Researcher: A phenylalanine flanked by arginines stands out on one helix of this site. The target is the regulatory protein GemA, from Gammaproteobacteria incertae sedis, possibly just one domain of it: MTNQRHVALAKIHIAKKDLGMDEETYRAMLWTVARVHSAADLDDEGRQAVLAHLVARGAKVSTSHRGGQSRPPARARFIHHLWNRLADAGAVEHKSGLGAWLMSNTKRFHPQGTGWSKPEFLPDDLKNQIIEQLKQWAARDGVKWR

The starting design is an 82-residue minibinder: DDDEELRDLIRERARELVERYASDDSEEGRERRRRYREFLRRGGDTVEDLERFPDDLLFAEDANDPAIFDFIDEIDDFLDLL

Predicted starting complex, target first:
């Protein structure tokens, strides 16, 4: 997978920097470990072997630079954005009211009949419906969200 | 202090995502490619840029295009793994 290739190469770069390897030493290591002259030429097995070698030499490599926090999906972030613009314009009373509003407006779609209080838990097609509802609300009240 | 290699990896990944999510030959697809490439050219080659600019792109575009959400989510997935 292309995403895994780029992540592995980024981790190798971070490990090289953490160990303070100069370019000549780094290239010699690539040849010794994987018989390539450039990290770009590594296959999947070669990238893992190089990374394992650098870690064995004491390199510290983060598996997530964000401290383990995931960002909400883009659709969920857009729902929060639209709600916050409605609140900033006074169309809704509080930014914190999104969860209650969402629960009420998604109750009939929920398997247990309760609704969802967080946009990130909505099915994607329902996220799209909520986005359109909030856009239409903003248009009716003259709220600019762009 | 020497982040040029990481910047190159970020740009390579971003180019691959542009090709995936804006690759059709229609006039609409060519316009999306132009916009995504312009976004990346303006500064989409650092971790900070990739964290900031997806929301700028999202709020500047008509959010009815589902490809924009998937593009942004792929960038976030990449950043989460770093």

Modeller: That phenylalanine is the target's F78, and the binder's L58, F59, A63 and F69 gather around it. Every structure and outcome here comes from prediction, not from laboratory measurement.

Researcher: What is the predicted binding consequence of D1→S?

Modeller: Decline. The binder's D1 sits in the opening loop with no lasting hold on the target, so its contacts don't explain this. The serine variant cannot be placed confidently, and the starting design remains the running best.

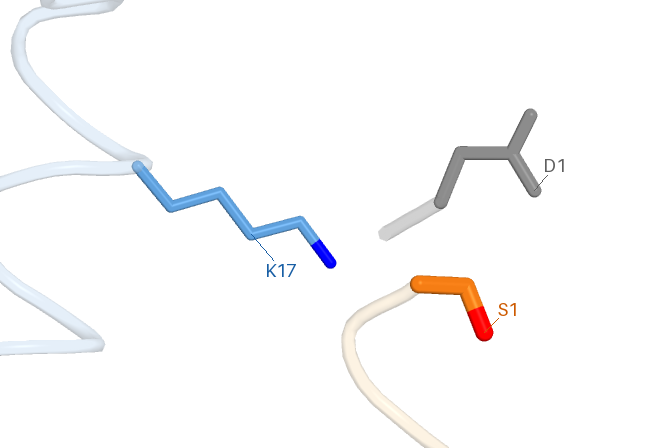
D1→S is overlaid on the earlier pose near target K17, with the old side chain gray, the new one orange and target residues blue. Dashes in these pictures mark polar contacts in a single prediction; a bond that most other predictions lack is treated as absent in the text.

Researcher: How does L6→G change binding?

Modeller: It is predicted to erode binding. L6, in binder helix 1, rests against the target's A10 and H13. Glycine removes that nonpolar side chain and tends to loosen helices, and either effect could explain why the binding mode becomes uncertain.

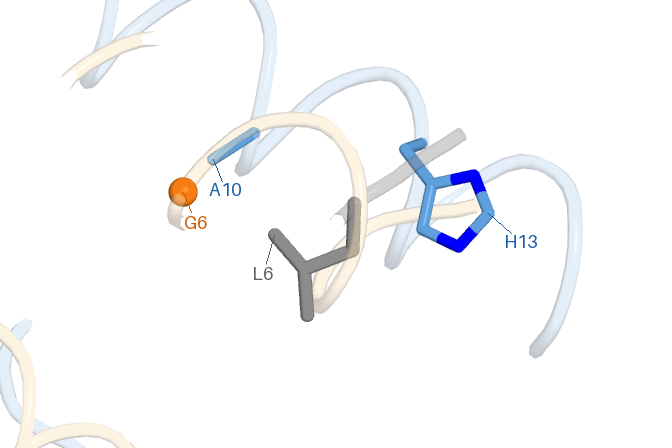
L6→G is overlaid on the earlier pose beside target A10 and H13.

Researcher: If I introduce N64→E/F69→R, does binding go down?

Modeller: Yes, predicted binding drops sharply, and no reliable pose emerges. The binder's loop residue N64 only grazes target K135, but F69 in helix 4 nestles among the target's A74, R75, F78 and I131. Arginine would put a positive charge in that largely nonpolar patch, beside R75. That is a plausible cause, though the two substitutions can't be separated.

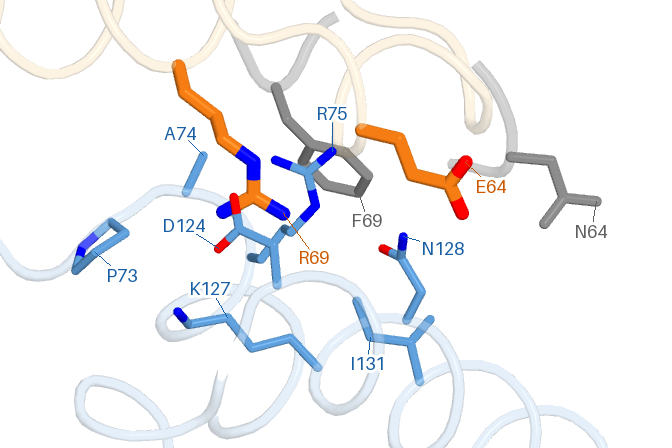
N64→E/F69→R is overlaid on the earlier pose, with target residues including A74, R75 and I131.

Researcher: What is the short verdict on E5→Y/L82→Q?

Modeller: A steep predicted decline, with no dependable placement. E5 in binder helix 1 lies against target H13, hydrogen-bonds to it and forms a salt bridge with K16. The binder's terminal L82 touches target A10. Tyrosine gives up the charge and glutamine makes a nonpolar contact polar, so either could contribute.

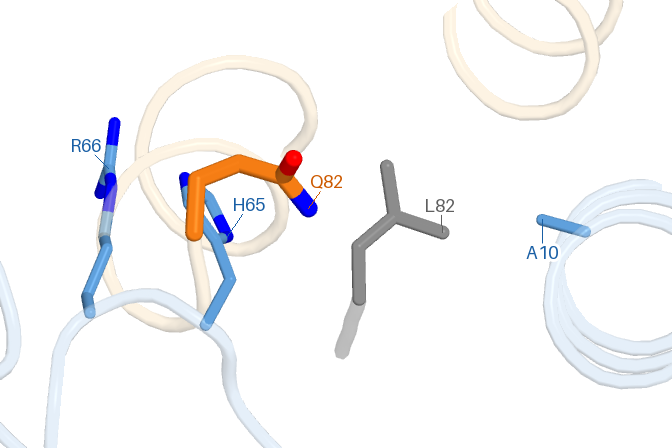
L82→Q is overlaid on the earlier pose near target A10, H65 and R66.

Researcher: Briefly, what does D73→V/L79→Q do?

Modeller: It severely erodes predicted binding and leaves the pose unresolved. Both positions are in binder helix 4. D73 hydrogen-bonds to the backbone of target A74, which a valine side chain cannot do. L79 leans on target R66, and glutamine offers less nonpolar surface for that. This pair alone doesn't tell us which matters more.

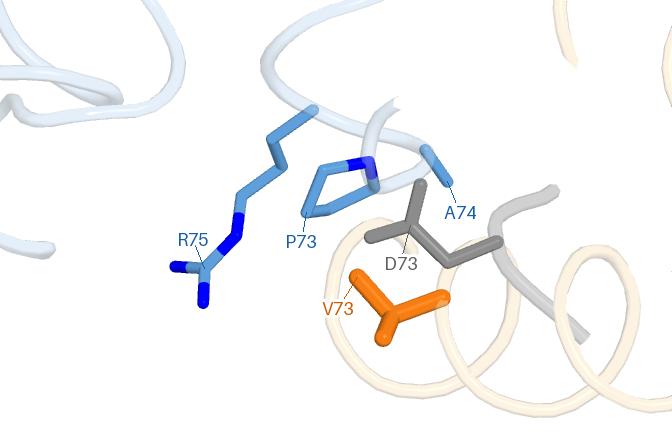
D73→V is shown with target P73, A74 and R75.

Researcher: Does binding fall with L79→Y?

Modeller: Yes, it is expected to drop. The binder's leucine probably suits the hydrocarbon stretch of target R66. Tyrosine can stack on arginine, but its larger, rigid ring may not fit here. Without a trustworthy pose, that remains an inference.

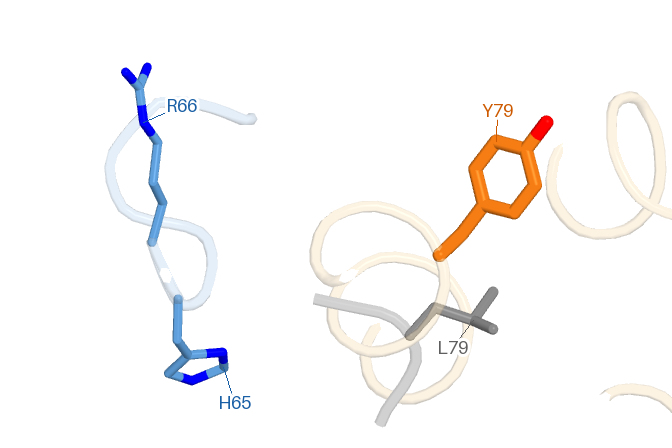
L79→Y is shown with target H65 and R66.

Researcher: A verdict on I72→W/L82→Q?

Modeller: Decline, the prediction says, and the docking is uncertain. I72 in binder helix 4 sits against the target's small A74, where tryptophan may be too bulky. The binder also loses the leucine that meets target A10, so I can't assign the loss to either substitution.

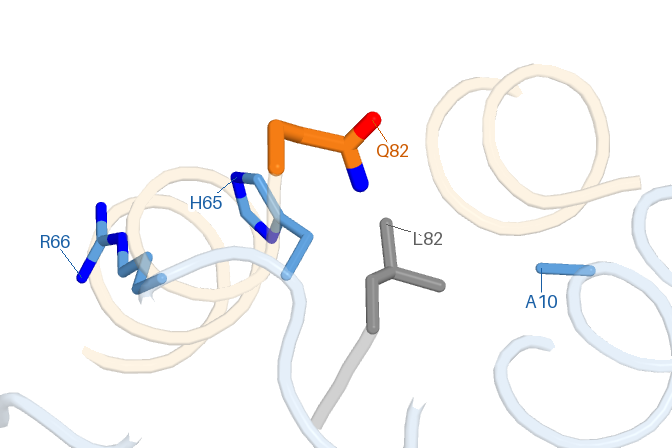
L82→Q from this pair is overlaid on the earlier pose beside target A10, H65 and R66.

Researcher: How does E16→D affect binding?

Modeller: It weakens predicted binding, with no settled pose. E16 in binder helix 1 only brushes target H6, which explains little. Aspartate keeps the charge but is shorter and less favorable in a helix, so the cost might lie within the binder.

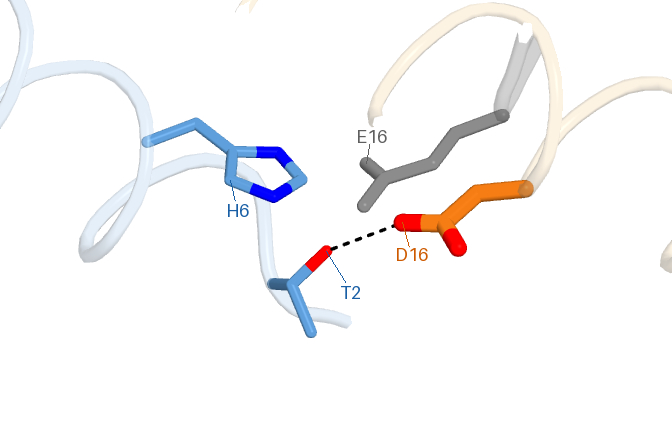
E16→D is shown with target T2 and H6.

Researcher: If I make D62→N, does binding go down?

Modeller: Yes, it drops in the prediction, and the placement becomes doubtful. D62, in the loop after binder helix 3, has no persistent contact to lose. Asparagine does remove a negative charge near the target's K135 and R146, which may weaken a longer-range attraction.

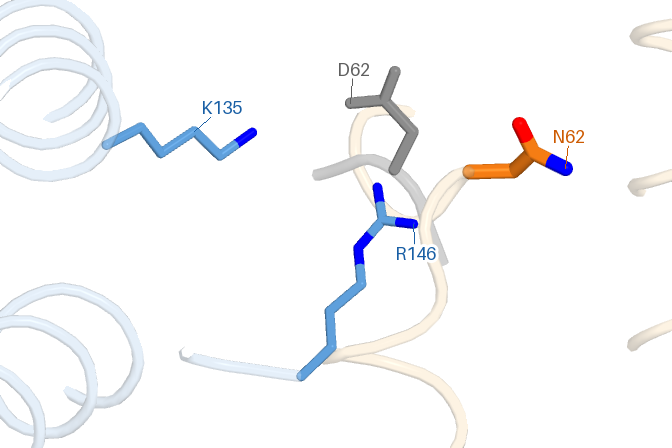
D62→N is overlaid on the earlier pose near target K135 and R146.

Researcher: How would you sum up L81→Y?

Modeller: A large computed decline. L81, at the end of binder helix 4, meets target V7 in a contact between branched nonpolar side chains. Tyrosine is longer and has a polar tip, so it probably fits that surface poorly, although no firm pose is available to confirm it.

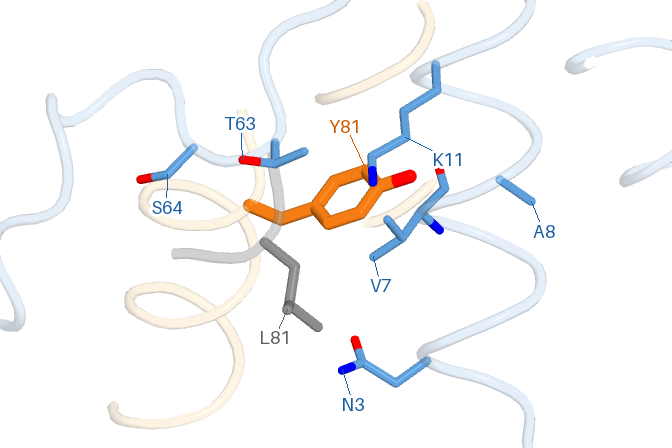
L81→Y is overlaid on the earlier pose among target residues including N3, V7 and K11.

Researcher: What does L9→I/L82→H do?

Modeller: It erodes modelled binding, and the new contacts can't be read reliably. The binder's L9, in helix 1, lies against the target's own L9 and A10, while binder L82 also touches A10. Isoleucine branches closer to the backbone and histidine is more polar, so either might disturb this shared patch.

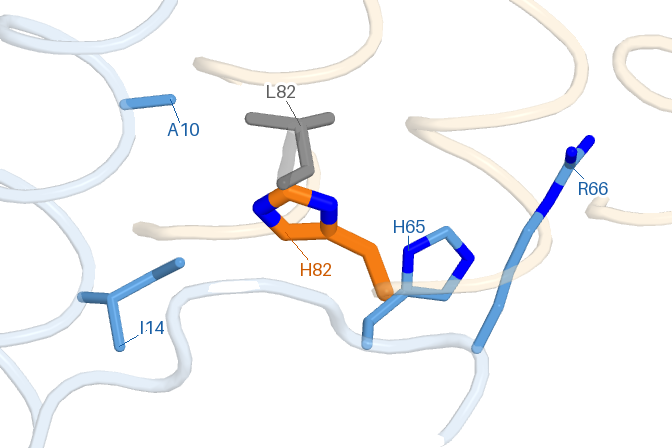
L82→H is overlaid on the earlier pose near target A10, I14, H65 and R66.

Researcher: Does E12→K lower binding?

Modeller: Yes, predicted binding drops and the pose is uncertain. E12 in binder helix 1 forms a salt bridge with target R5 and rests on H6. Lysine puts a positive charge near that arginine, so repulsion is a reasonable guess. The starting design is still the running best.

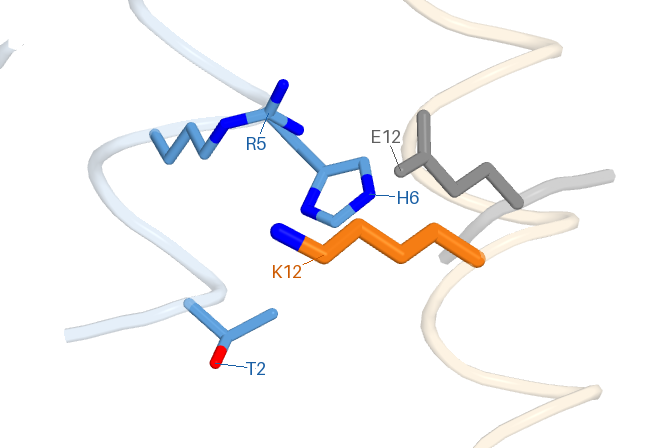
E12→K is overlaid on the earlier pose beside target T2, R5 and H6.

Researcher: What is the verdict on D73→I?

Modeller: A steep predicted decline, without a credible pose. Like valine, isoleucine has no side-chain group that can hydrogen-bond to the backbone of target A74. Here the substitution stands alone, which supports the inference that the binder needs a polar partner for that backbone.

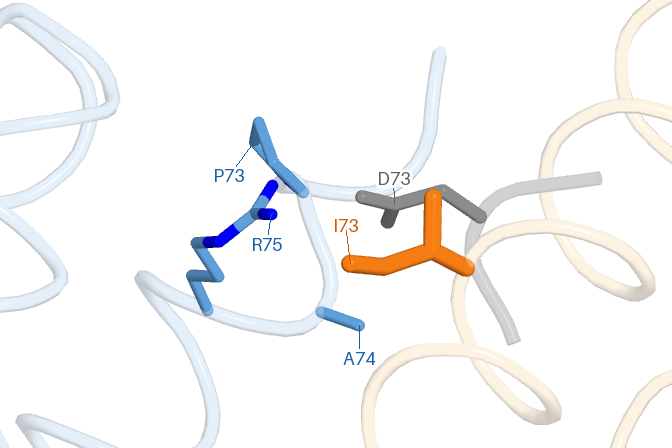
D73→I is shown with target P73, A74 and R75.

Researcher: How does E12→D/P54→A change binding?

Modeller: It boosts predicted binding, and this design becomes the running best. The shorter D12 gives up the contacts with target R5 and H6, so that salt bridge appears dispensable. Position 54, in binder helix 3, has no stable target contact as either proline or alanine.

Elsewhere, the binder's V47 gains a contact with target S64, L58 reaches A74, and D80 hydrogen-bonds to S70. Binder D3 loses its salt bridge with target K17, binder L9 leaves target L9, and binder F78 leaves target H6. Replacing proline may let helix 3 settle differently, but neither substitution can be credited alone.

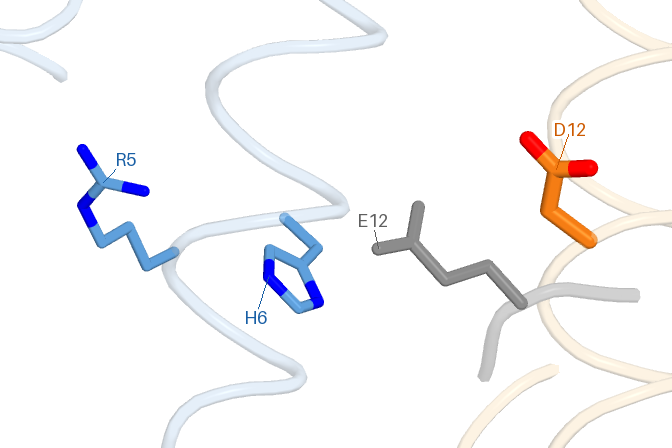
E12→D is shown with target R5 and H6.

Researcher: If I add A60→G to that, does binding go down?

Modeller: No, predicted binding goes up greatly, making this the running best. A60 in binder helix 3 just skims target W145, and G60 just skims R146, so direct contact explains little. Glycine may give the adjoining loop freedom to adjust, since the binder's E61 gains a backbone hydrogen bond with W145 while losing its packing against R146.

Farther away, binder E5 gains a contact with target A10, and L6 with I14. The binder's V47 parts from target S64, and D76 loses its salt bridge with R66.

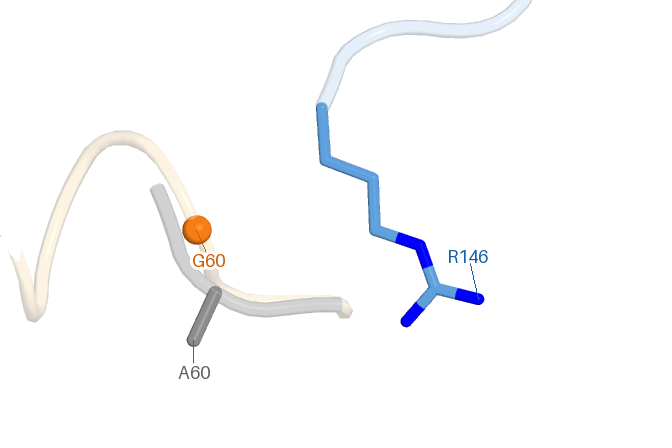
A60→G is shown with target R146.

Researcher: What is the consequence of D1→S on this background?

Modeller: None, or about none, in the prediction, so the running best keeps D1. Neither side chain holds on to the target. The earlier decline evidently depends on the surrounding design, perhaps because the starting pose is more easily unsettled.

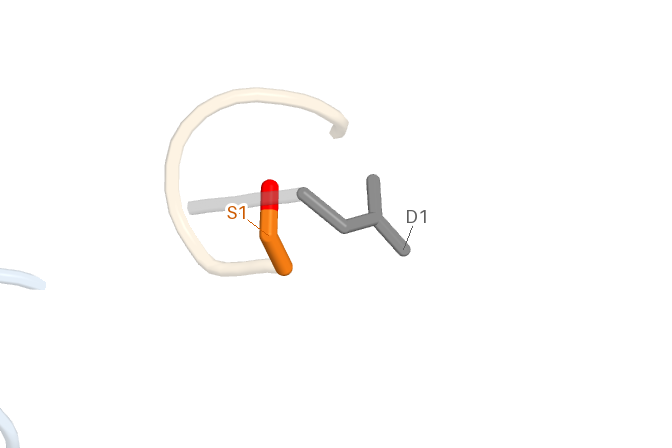
D1→S is shown with no target residue close enough to be drawn.

Researcher: Briefly, how does A63→Q/D77→R change binding?

Modeller: It strongly erodes predicted binding. In the binder's loop, Q63 keeps alanine's contact with target F78 and its backbone hydrogen bond with K135. Position 77 in binder helix 4 has no regular partner before or after.

The contacts shift elsewhere. Binder E5 loses its contact with target A10 and its hydrogen bond to H13, and R13 leaves target N3. Meanwhile binder V47 meets target H65, and D76 and D80 form salt bridges with R66. Extra bulk at 63 or a positive charge facing a basic target might shift the binder, but the cause isn't isolated.

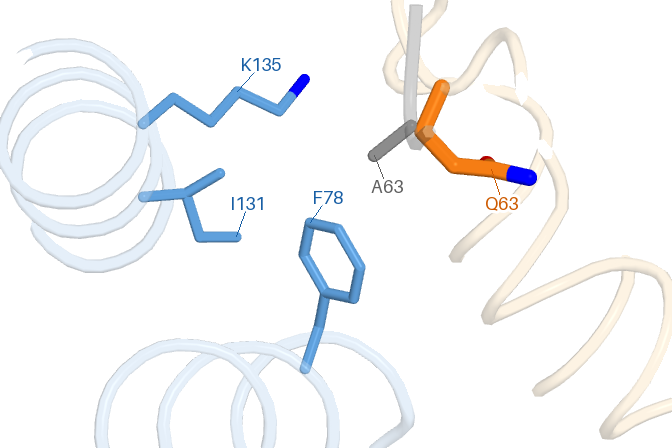
A63→Q is shown with target F78, I131 and K135.

Researcher: Which design is best overall?

Modeller: The one carrying E12→D/P54→A/A60→G, which has a confidently modelled interface and far better predicted binding than the start: DDDEELRDLIRDRARELVERYASDDSEEGRERRRRYREFLRRGGDTVEDLERFADDLLFGEDANDPAIFDFIDEIDDFLDLL

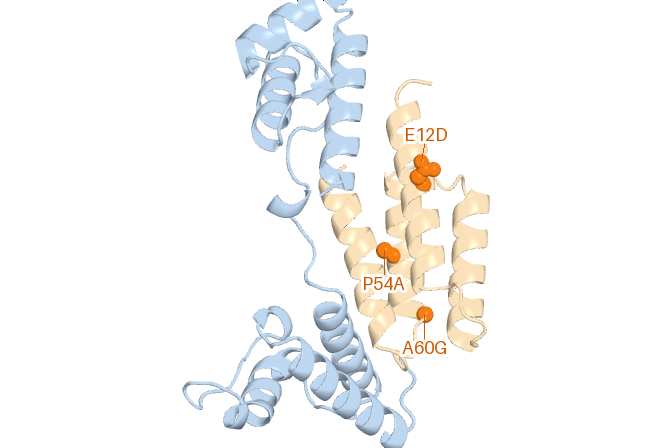
The final complex shows the target in pale blue and the binder in pale orange, with side chains that differ from the start as orange spheres.

Researcher: So what does this target want from a binder?

Modeller: The predictions favor nonpolar side chains on two patches. The binder's L58, A63 and F69 surround target F78, with F59 on H81 and I72 on A74. On the target's first helix, binder L6 covers A10 and I14, while L9, F78, L81 and L82 meet V7. Leucine is favored over the alternatives tried singly at 6, 79 and 81.

They also favor well-placed acids. Binder D73 hydrogen-bonds to the backbone of target A74, and E5 to H13. The binder's D55 and D76 pair with target R71, D76 also with R77, D70 with R75, and D62 with R146. Glycine at 60 is favored, probably for letting the loop settle by the target's K135 and W145.

The predictions argue against a branched nonpolar residue at binder position 73, tyrosine at 79 or 81, glycine at 6, lysine at 12, aspartate at 16 and asparagine at 62. Arginine at 69 or 77 and larger side chains at 63 or 72 are also suspect, though that evidence comes only from paired substitutions.